Nanobody design against a Bacillaceae thioredoxin domain-containing protein

A leucine near the end of a helix, with a glutamate beside it, marks this site on a thioredoxin domain-containing protein from Bacillaceae. The binder is a nanobody of 113 residues. Every structure and binding outcome described here is a computational prediction, not a measurement.

Target sequence: MKEISQDEIFLILNKNHTGLIYLYTPLCGTCQTASKILSVLEELLHVPIAQANLNYAPDLAINLSIESVPCLLIVIDGQIIEKLYAFHSVPYLYEKLNQWFDTKKVR

Starting nanobody: DVQLVESGGGLVQPGGSLRLSCAASESIFHDRVTAWYRQGPGEQRELVAVIMPDGDPFYADSVKGRFTISRDNAKNMVYLLMSNLRPEDTAVYYCNRSVKSPWGQGTQVTVSS

In silico complex, binder last:
């Protein structure tokens, strides 16, 4: 996953881009498992996932009402359509993300 | 990308076991994830199991504890050992490294009493 800054995240929102943004902190115990799951999904779905250390993005937590980490932001046309806090498994998230990113489910 | 070939499917009774194989012509499994998918009649293809380059596995809840994914790098193979099979496991099974990569023909697993 590519590391991005707070400014790059606000640019995605302000320029109406679409993407997946993973928010973490280094001392978050569950973030290592979430990162591993998301790295697998980035490869399986062939959809890039950006990541950002929330310790270096304090305005994000406030402005976007980020409740906890790990957190995955689903952004469509500059709008956060979903904030995911549950990282149960690769297949679980595969199904959640697949509905937004239109992978070929049959042929 | 190198196309993968699935094999090892068949007809089995409920509670039975099968081992599926995913073969490649080159040494490709050590660097990337490999996943098993299945598609039942009239259903969408679902992700069943994943193996990481380091050997760590992930499973769908529907198969956790019954299926085991494994890899043999020397033979250039990924396996899916299916135990305690149920009629709901009836599907065509596919292995792949990405949904954008070419899909093989798959291997049919039929669980019938």
């Amino acid at each position: 996953m590519k590391e991005i800054s707070q400014d790059e995240i606000f640019l995605i929102l302000n320029k109406n881009h679409t993407g997946l943004i993973y928010l973490y902190t280094p001392l978050c115990g569950t973030c290592q498992t979430a990162s591993k799951i998301l790295s697998v999904l980035e490869e399986l779905l062939h959809v890039p996932i950006a990541q950002a250390n929330l310790n270096y993005a304090p305005d994000l937590a406030i402005n976007l009402s980020i409740e906890s980490v790990p957190c995955l932001l689903i952004v469509i046309d500059g709008q956060i359509i979903e904030k995911l806090y549950a990282f149960h498994s690769v297949p679980y998230l595969y199904e959640k993300l697949n509905q937004w990113f239109d992978t070929k489910k049959v042929r | 990308d190198v196309q993968l070939v699935e094999s090892g499917g068949g007809l089995v009774q409920p509670g039975g076991s099968l081992r599926l194989s995913c073969a490649a012509s080159e040494s490709i499994f050590h660097d990337r994830v490999t996943a098993w998918y299945r598609q039942g009649p009239g259903e969408q293809r679902e992700l069943v199991a994943v193996i990481m380059p380091d050997g760590d596995p992930f499973y769908a809840d529907s198969v956790k504890g019954r299926f085991t994914i494994s890899r043999d790098n020397a033979k250039n193979m990924v396996y899916l050992l299916m135990s305690n099979l149920r009629p709901e496991d009836t599907a065509v099974y596919y292995c792949n490294r990405s949904v954008k990569s070419p899909w093989g023909q798959g291997t049919q697993v039929t669980v019938s009493s």

Numbering is sequential along each chain, with no antibody scheme applied. The target's leucine is L44, and the nanobody's CDR1, CDR2 and CDR3 all reach it. Nearby, the target offers charged K36 and E43 and nonpolar V40, while its V90, P91 and Y94 meet the nanobody's framework. Every change is made in the nanobody, and each variant is compared with the baseline, the best design up to that point.

What does V50H do to a CDR2 position where valine rests against target L44? Predicted affinity is lower, and the variant has no reliable pose. Histidine is larger and more polar than valine, so it probably fits poorly against this nonpolar patch.

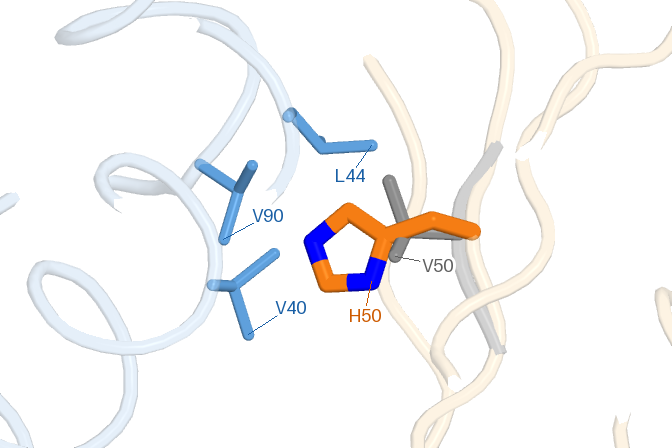
V50H laid onto the earlier pose near target V40, L44 and V90, with the old side chain gray, the new one orange and target residues blue. Each close-up shows one of several predicted models, with close polar atoms joined by dashes; the text goes by what most predictions agree on, which may be fewer bonds.

How do R32V, D56E and F58Y fare together? R32 in CDR1 forms a salt bridge with target E43, while in CDR2, D56 pairs with target K36 and F58 lies against target I37 and V90. The combination has lower predicted affinity and an uncertain placement. Valine cannot replace the arginine's charge pairing, but the longer acid or the added hydroxyl could also be responsible.

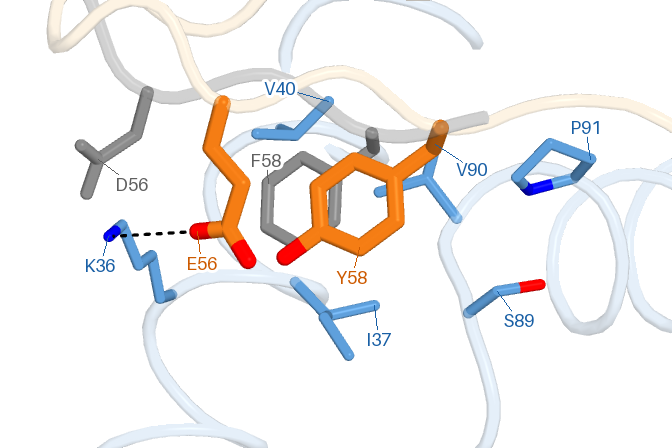
F58Y and D56E near target K36, I37, V40 and V90.

V99 in CDR3 makes a backbone-to-backbone hydrogen bond with target L44 and touches target L45, Y94 and T103. What follows from V99P? Predicted affinity comes out lower, with no dependable pose. Proline lacks an amide hydrogen and restricts the backbone, either of which could disturb the pairing with L44.

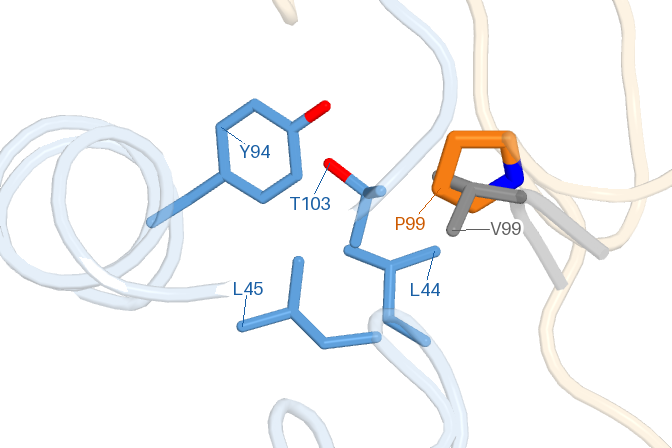
V99P near target L44, L45, Y94 and T103.

What is the effect of R97M, at a CDR3 position that only grazes target E43 and L44? Predicted affinity is higher, and this variant becomes the baseline. Methionine grazes the same residues just as lightly, so the contacts do not explain the gain.

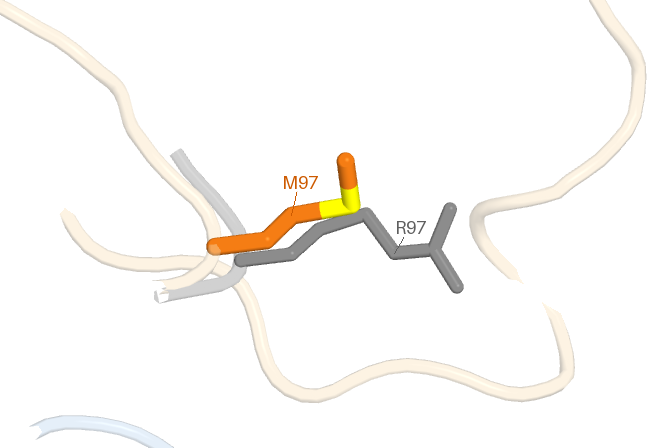
R97M, with no target residue close enough to be drawn.

What happens when V33T, D56G and Y59R are combined? V33 in CDR1 sits against target E43 and L44 and has a backbone hydrogen bond to E43. D56 pairs with target K36, and Y59 in CDR2 brushes target S89 and P91. The result is much lower predicted affinity, without a trustworthy pose. A hydroxyl in a nonpolar contact and the loss of an acid are both plausible costs, though no change is tested alone.

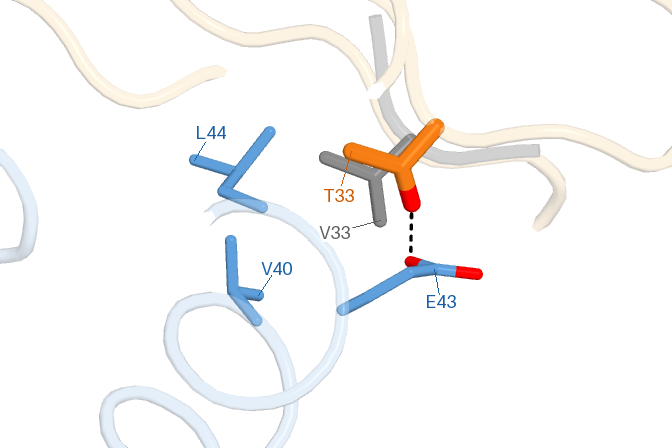
V33T near target V40, E43 and L44.

In the baseline, V99 bonds to the backbone of target L44 and leans on target L45 and Y94. How does V99G compare? Predicted affinity is far lower, and the nanobody finds no convincing placement. Glycine can still make backbone hydrogen bonds, so the likely costs are lost side-chain packing and a floppier loop.

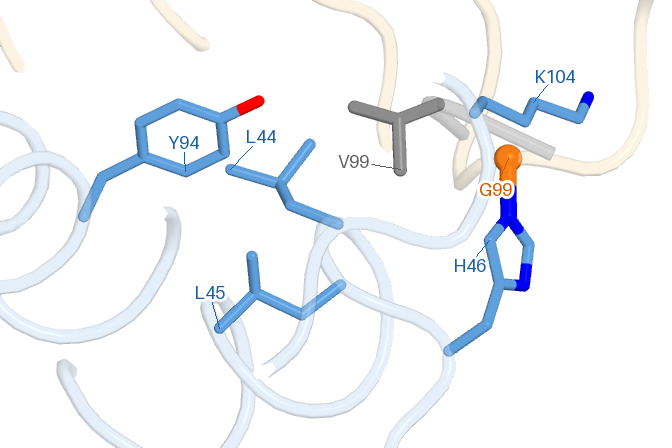
V99G near target L44, L45, H46 and Y94.

Y59 makes only glancing contact with target S89 and P91, so what does Y59F do? It leaves predicted affinity about the same, and the baseline stays. Phenylalanine still brushes P91, and the missing hydroxyl appears to matter little at this edge of the interface.

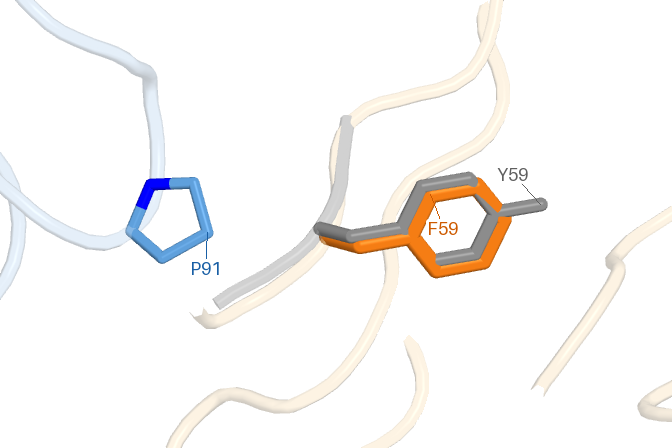
Y59F beside target P91.

What comes of D56F, Y59L and S98W together? D56 has its salt bridge to target K36, Y59 skims target S89 and P91, and S98 in CDR3 hydrogen-bonds to the backbone of target L44. Much lower predicted affinity follows, and the pose is unresolved. Large rings replace small polar groups at 56 and 98, which could both remove bonds and crowd the interface, but the changes cannot be judged separately.

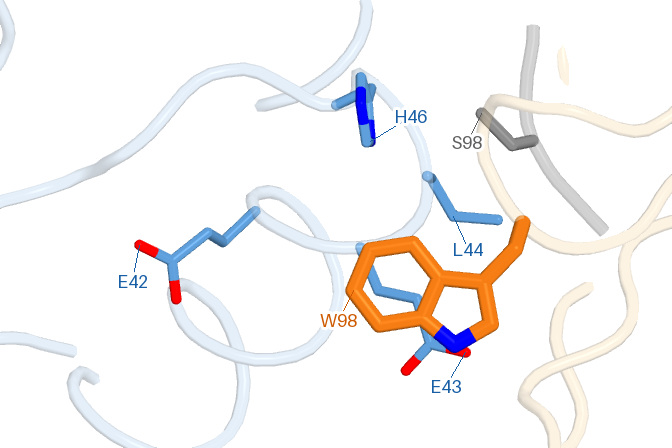
S98W laid onto the earlier pose near target E42, E43, L44 and H46.

M52 in CDR2 lies along target K36 and V40. How does the design respond to M52Y? Its predicted affinity is far lower, with no reliable pose. Flexible methionine can mould itself to a helix surface, whereas a broad, rigid ring probably cannot fit the same space.

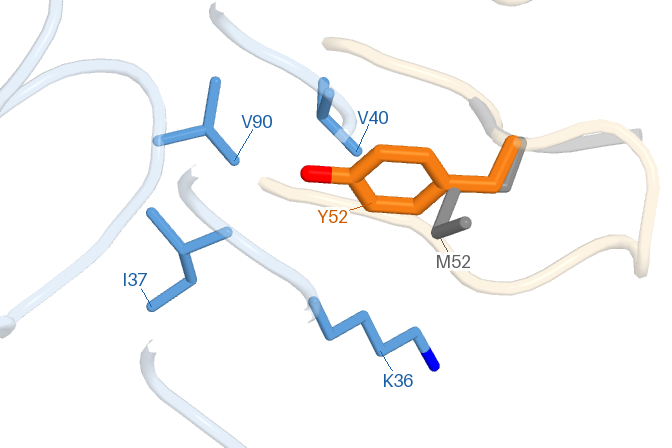
M52Y laid onto the earlier pose near target K36, I37, V40 and V90.

What does S98R do on its own to the position that hydrogen-bonds with the backbone of target L44? Predicted affinity is much lower, and the placement is uncertain. Although target E43 is nearby, arginine may simply be too long for a spot where serine approaches the backbone closely. A shortage of room would also fit the variant containing tryptophan here.

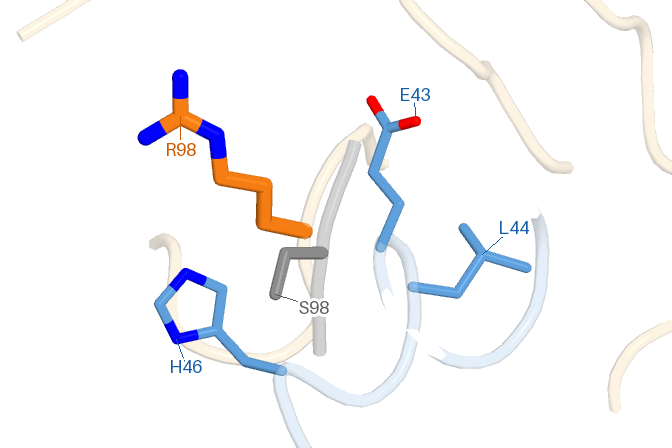
S98R near target E43, L44 and H46.

The ring of F58 contacts target K36, I37 and V90. What is the result of F58D? Predicted affinity is much higher, and the change joins R97M in the baseline. Aspartate lies against target S89 and P91 and hydrogen-bonds to the backbone of target V90. Elsewhere, the nanobody's V50 shifts from target L44 to V90, its V33 gains contact with target V40, and its D54 forms a salt bridge with target K36. A short acid suits an exposed backbone amide, and removing the ring may let CDR2 settle more favorably.

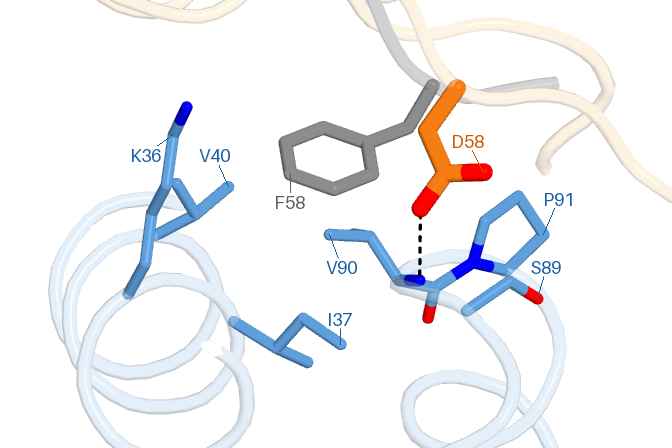
F58D near target K36, I37, S89, V90 and P91.

A35 in CDR1 only just reaches target L44. What does A35G bring? Predicted affinity is essentially unchanged, so alanine stays. Glycine has no steady contact with the target, while the nanobody's V99 gains packing against target L44 and its A60 loses target P91. These small shifts may offset each other.

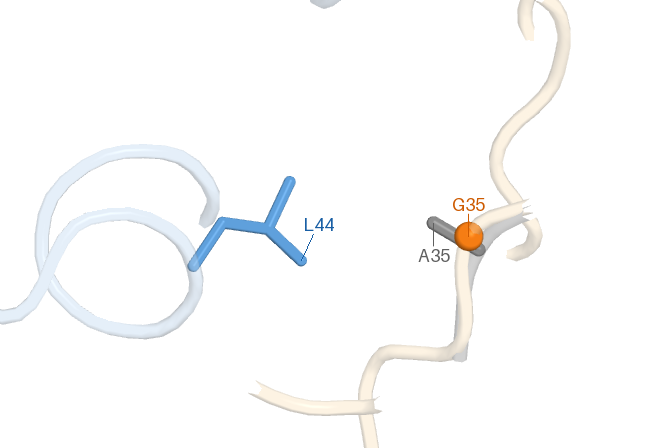
A35G beside target L44.

How does V99F fare, given that valine now pairs with the backbone of target L44 and touches target L45? This variant has lower predicted affinity. Phenylalanine loses both contacts and merely brushes target H46 and K104, while the nanobody's S98 gains a backbone hydrogen bond to H46. The loop seems to shift without finding a good seat for the ring.

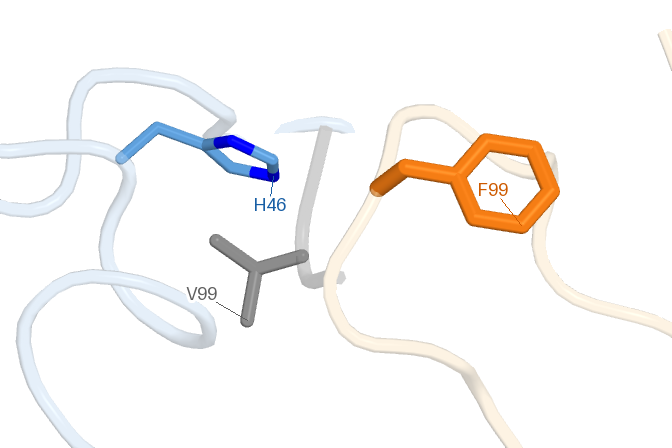
V99F near target H46, with the old binder laid onto the new pose.

What do V33P, M97R and V99R do as a set? V33 sits against target V40, E43 and L44, M97 grazes target E43 and L44, and V99 holds the backbone of target L44 and touches L45. Predicted affinity is higher, and all three carry forward, returning position 97 to its original arginine. P33 and R97 keep their predecessors' contacts. R99 retains the L44 bond, packs against target L45 and F101, and hydrogen-bonds to their backbones and to target N98. That network is an appealing explanation, though proline may also stiffen CDR1, and this variant cannot apportion the credit.

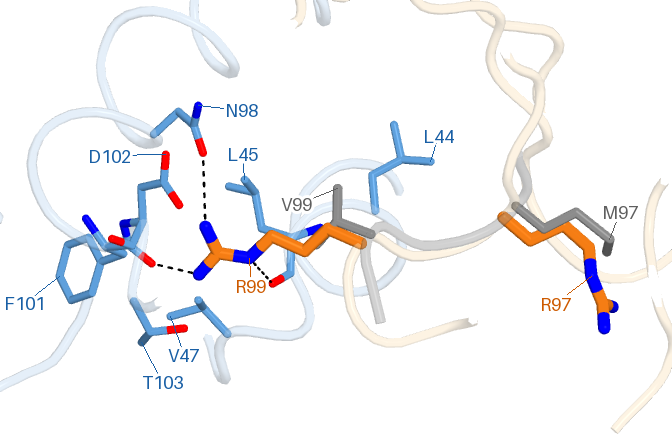
V99R and M97R near target L44, L45, N98 and F101.

V50 now rests on target V90. What does the extra carbon of V50I do? It gives far lower predicted affinity. Isoleucine touches both target L44 and V90, but the nanobody's P33 and A35 lose L44, and its M52 loses target K36. The larger side chain appears to prop its neighbors away from the target, consistent with histidine's earlier result.

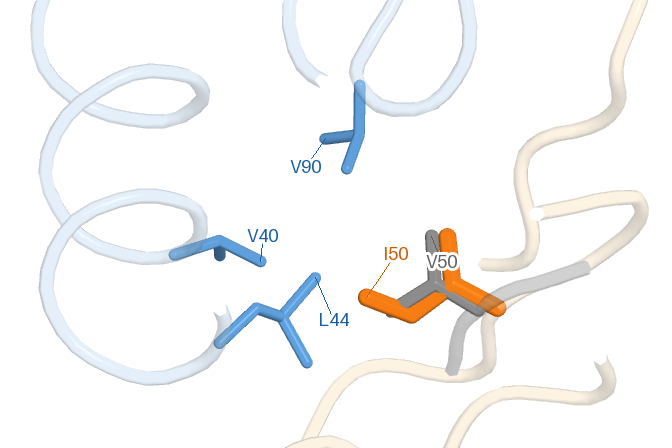
V50I near target V40, L44 and V90.

What is the joint effect of D58Y, R99Q and K100R? D58 bonds to the backbone of target V90, R99 engages target L44, L45, N98 and F101, and K100 in CDR3 lies against target H46. Predicted affinity ends up much lower, with no credible pose. A ring returns to 58, and glutamine has less reach than arginine at 99. Either could be costly, and the part played by K100R is unknown.

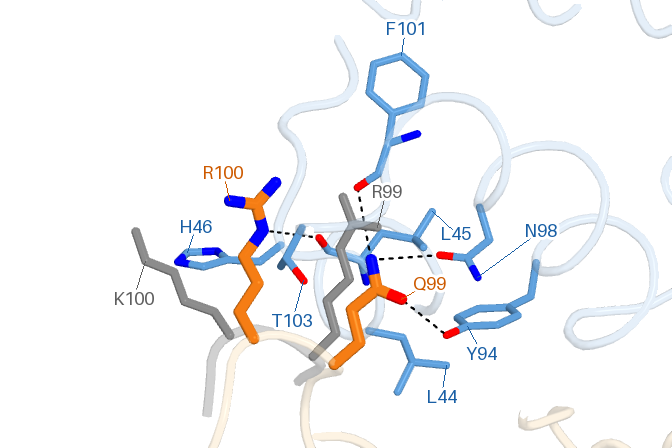
R99Q and K100R near target L44, L45, H46, N98 and F101.

And R99Y alone, replacing the arginine that links target L44, L45, N98 and F101? Predicted affinity is lower. Tyrosine keeps the backbone bond to L44 and the packing against L45, but loses the other hydrogen bonds and the F101 contact. This suggests that arginine's reach and hydrogen-bond donors contribute something that bulk cannot supply.

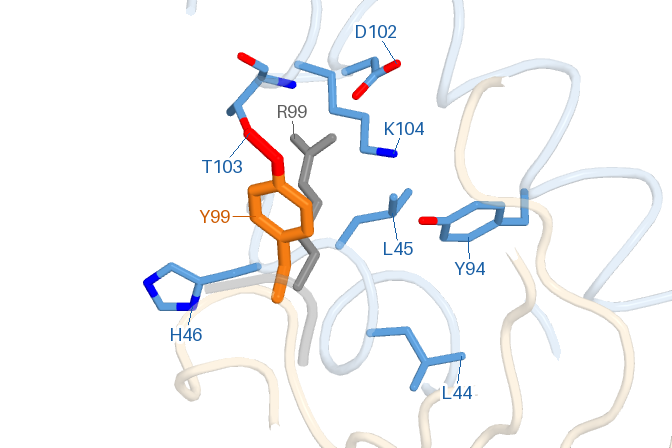
R99Y near target L44, L45, H46 and Y94.

D58 touches target S89 and P91 and bonds to the backbone of target V90. What happens with D58F in the present baseline? The reversion has much lower predicted affinity. Phenylalanine packs against target I37, S89, V90 and P91, and the nanobody's V50 regains target L44, but the hydrogen bond is gone. Broader nonpolar contact apparently does not make up for that bond and the seating that comes with aspartate.

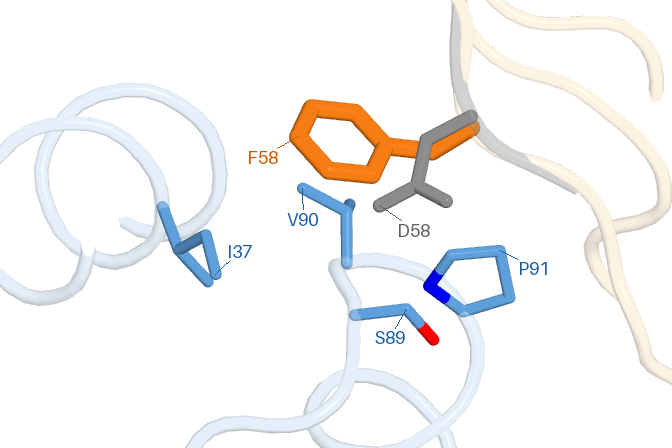
D58F near target I37, S89, V90 and P91.

How do R32Q, V50R and M52L perform together? R32 pairs with target E43, V50 rests on target V90, and M52 lies along target K36 and V40. Predicted affinity is far lower, and no dependable pose emerges. A long, charged residue at 50 is a likely problem, given the other substitutions there, but the lost salt bridge and the branched leucine may contribute too.

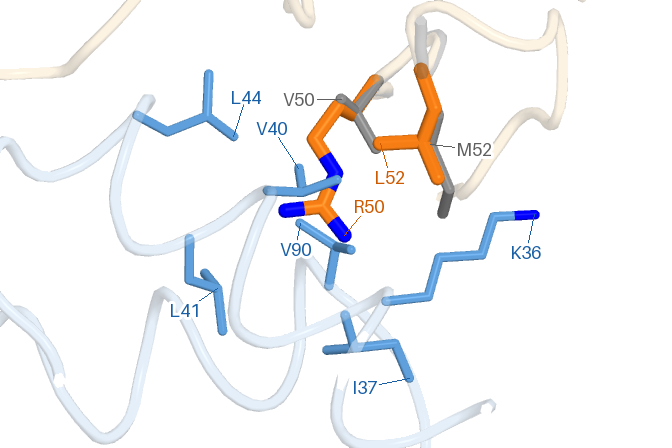
V50R and M52L laid onto the earlier pose near target K36, V40, L44 and V90.

The best design overall differs from the start by V33P, F58D and V99R. Its predicted affinity is much higher than the starting nanobody's, and its interface is modelled with confidence.

Final nanobody: DVQLVESGGGLVQPGGSLRLSCAASESIFHDRPTAWYRQGPGEQRELVAVIMPDGDPDYADSVKGRFTISRDNAKNMVYLLMSNLRPEDTAVYYCNRSRKSPWGQGTQVTVSS

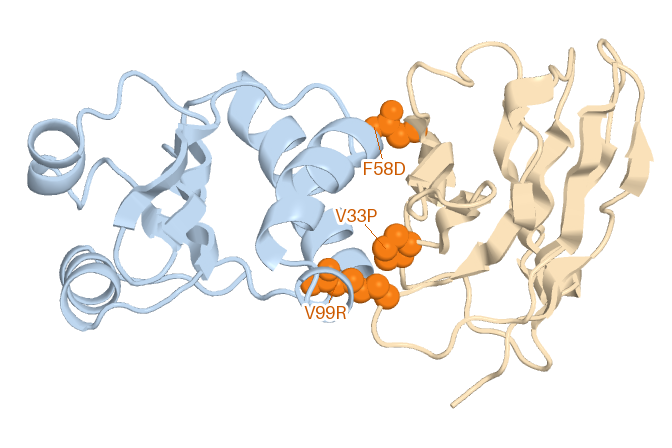
The whole final complex, with the target pale blue, the binder pale orange and the side chains that differ from the start as orange spheres.

For this target, the predictions favor a close nonpolar fit bordered by polar bonds to exposed backbone. The clearest preferences in the nanobody are a short acid at 58, bonding to the backbone of target V90, and arginine at 99, pairing with target L44 and reaching L45, N98 and F101. Between them, the favored residues are compact valine at 50 against target V90, flexible methionine at 52 along target K36 and V40, and small serine at 98.

The best design also covers target L44 with P33 and A35, and target P91 and Y94 with Y37, L47 and A60. Its R32 pairs with target E43, and its D54 and D56 with target K36, although none of these charges is tested alone. Modest trimming at nanobody positions 35 and 59 makes little difference.

The predictions argue against extra bulk at nanobody positions 50, 52 and 98, an aromatic ring at 58, and glycine, proline or an aromatic ring at 99. A side chain that touches more of the target can still lower predicted affinity if it displaces its neighbors or gives up a well-placed hydrogen bond.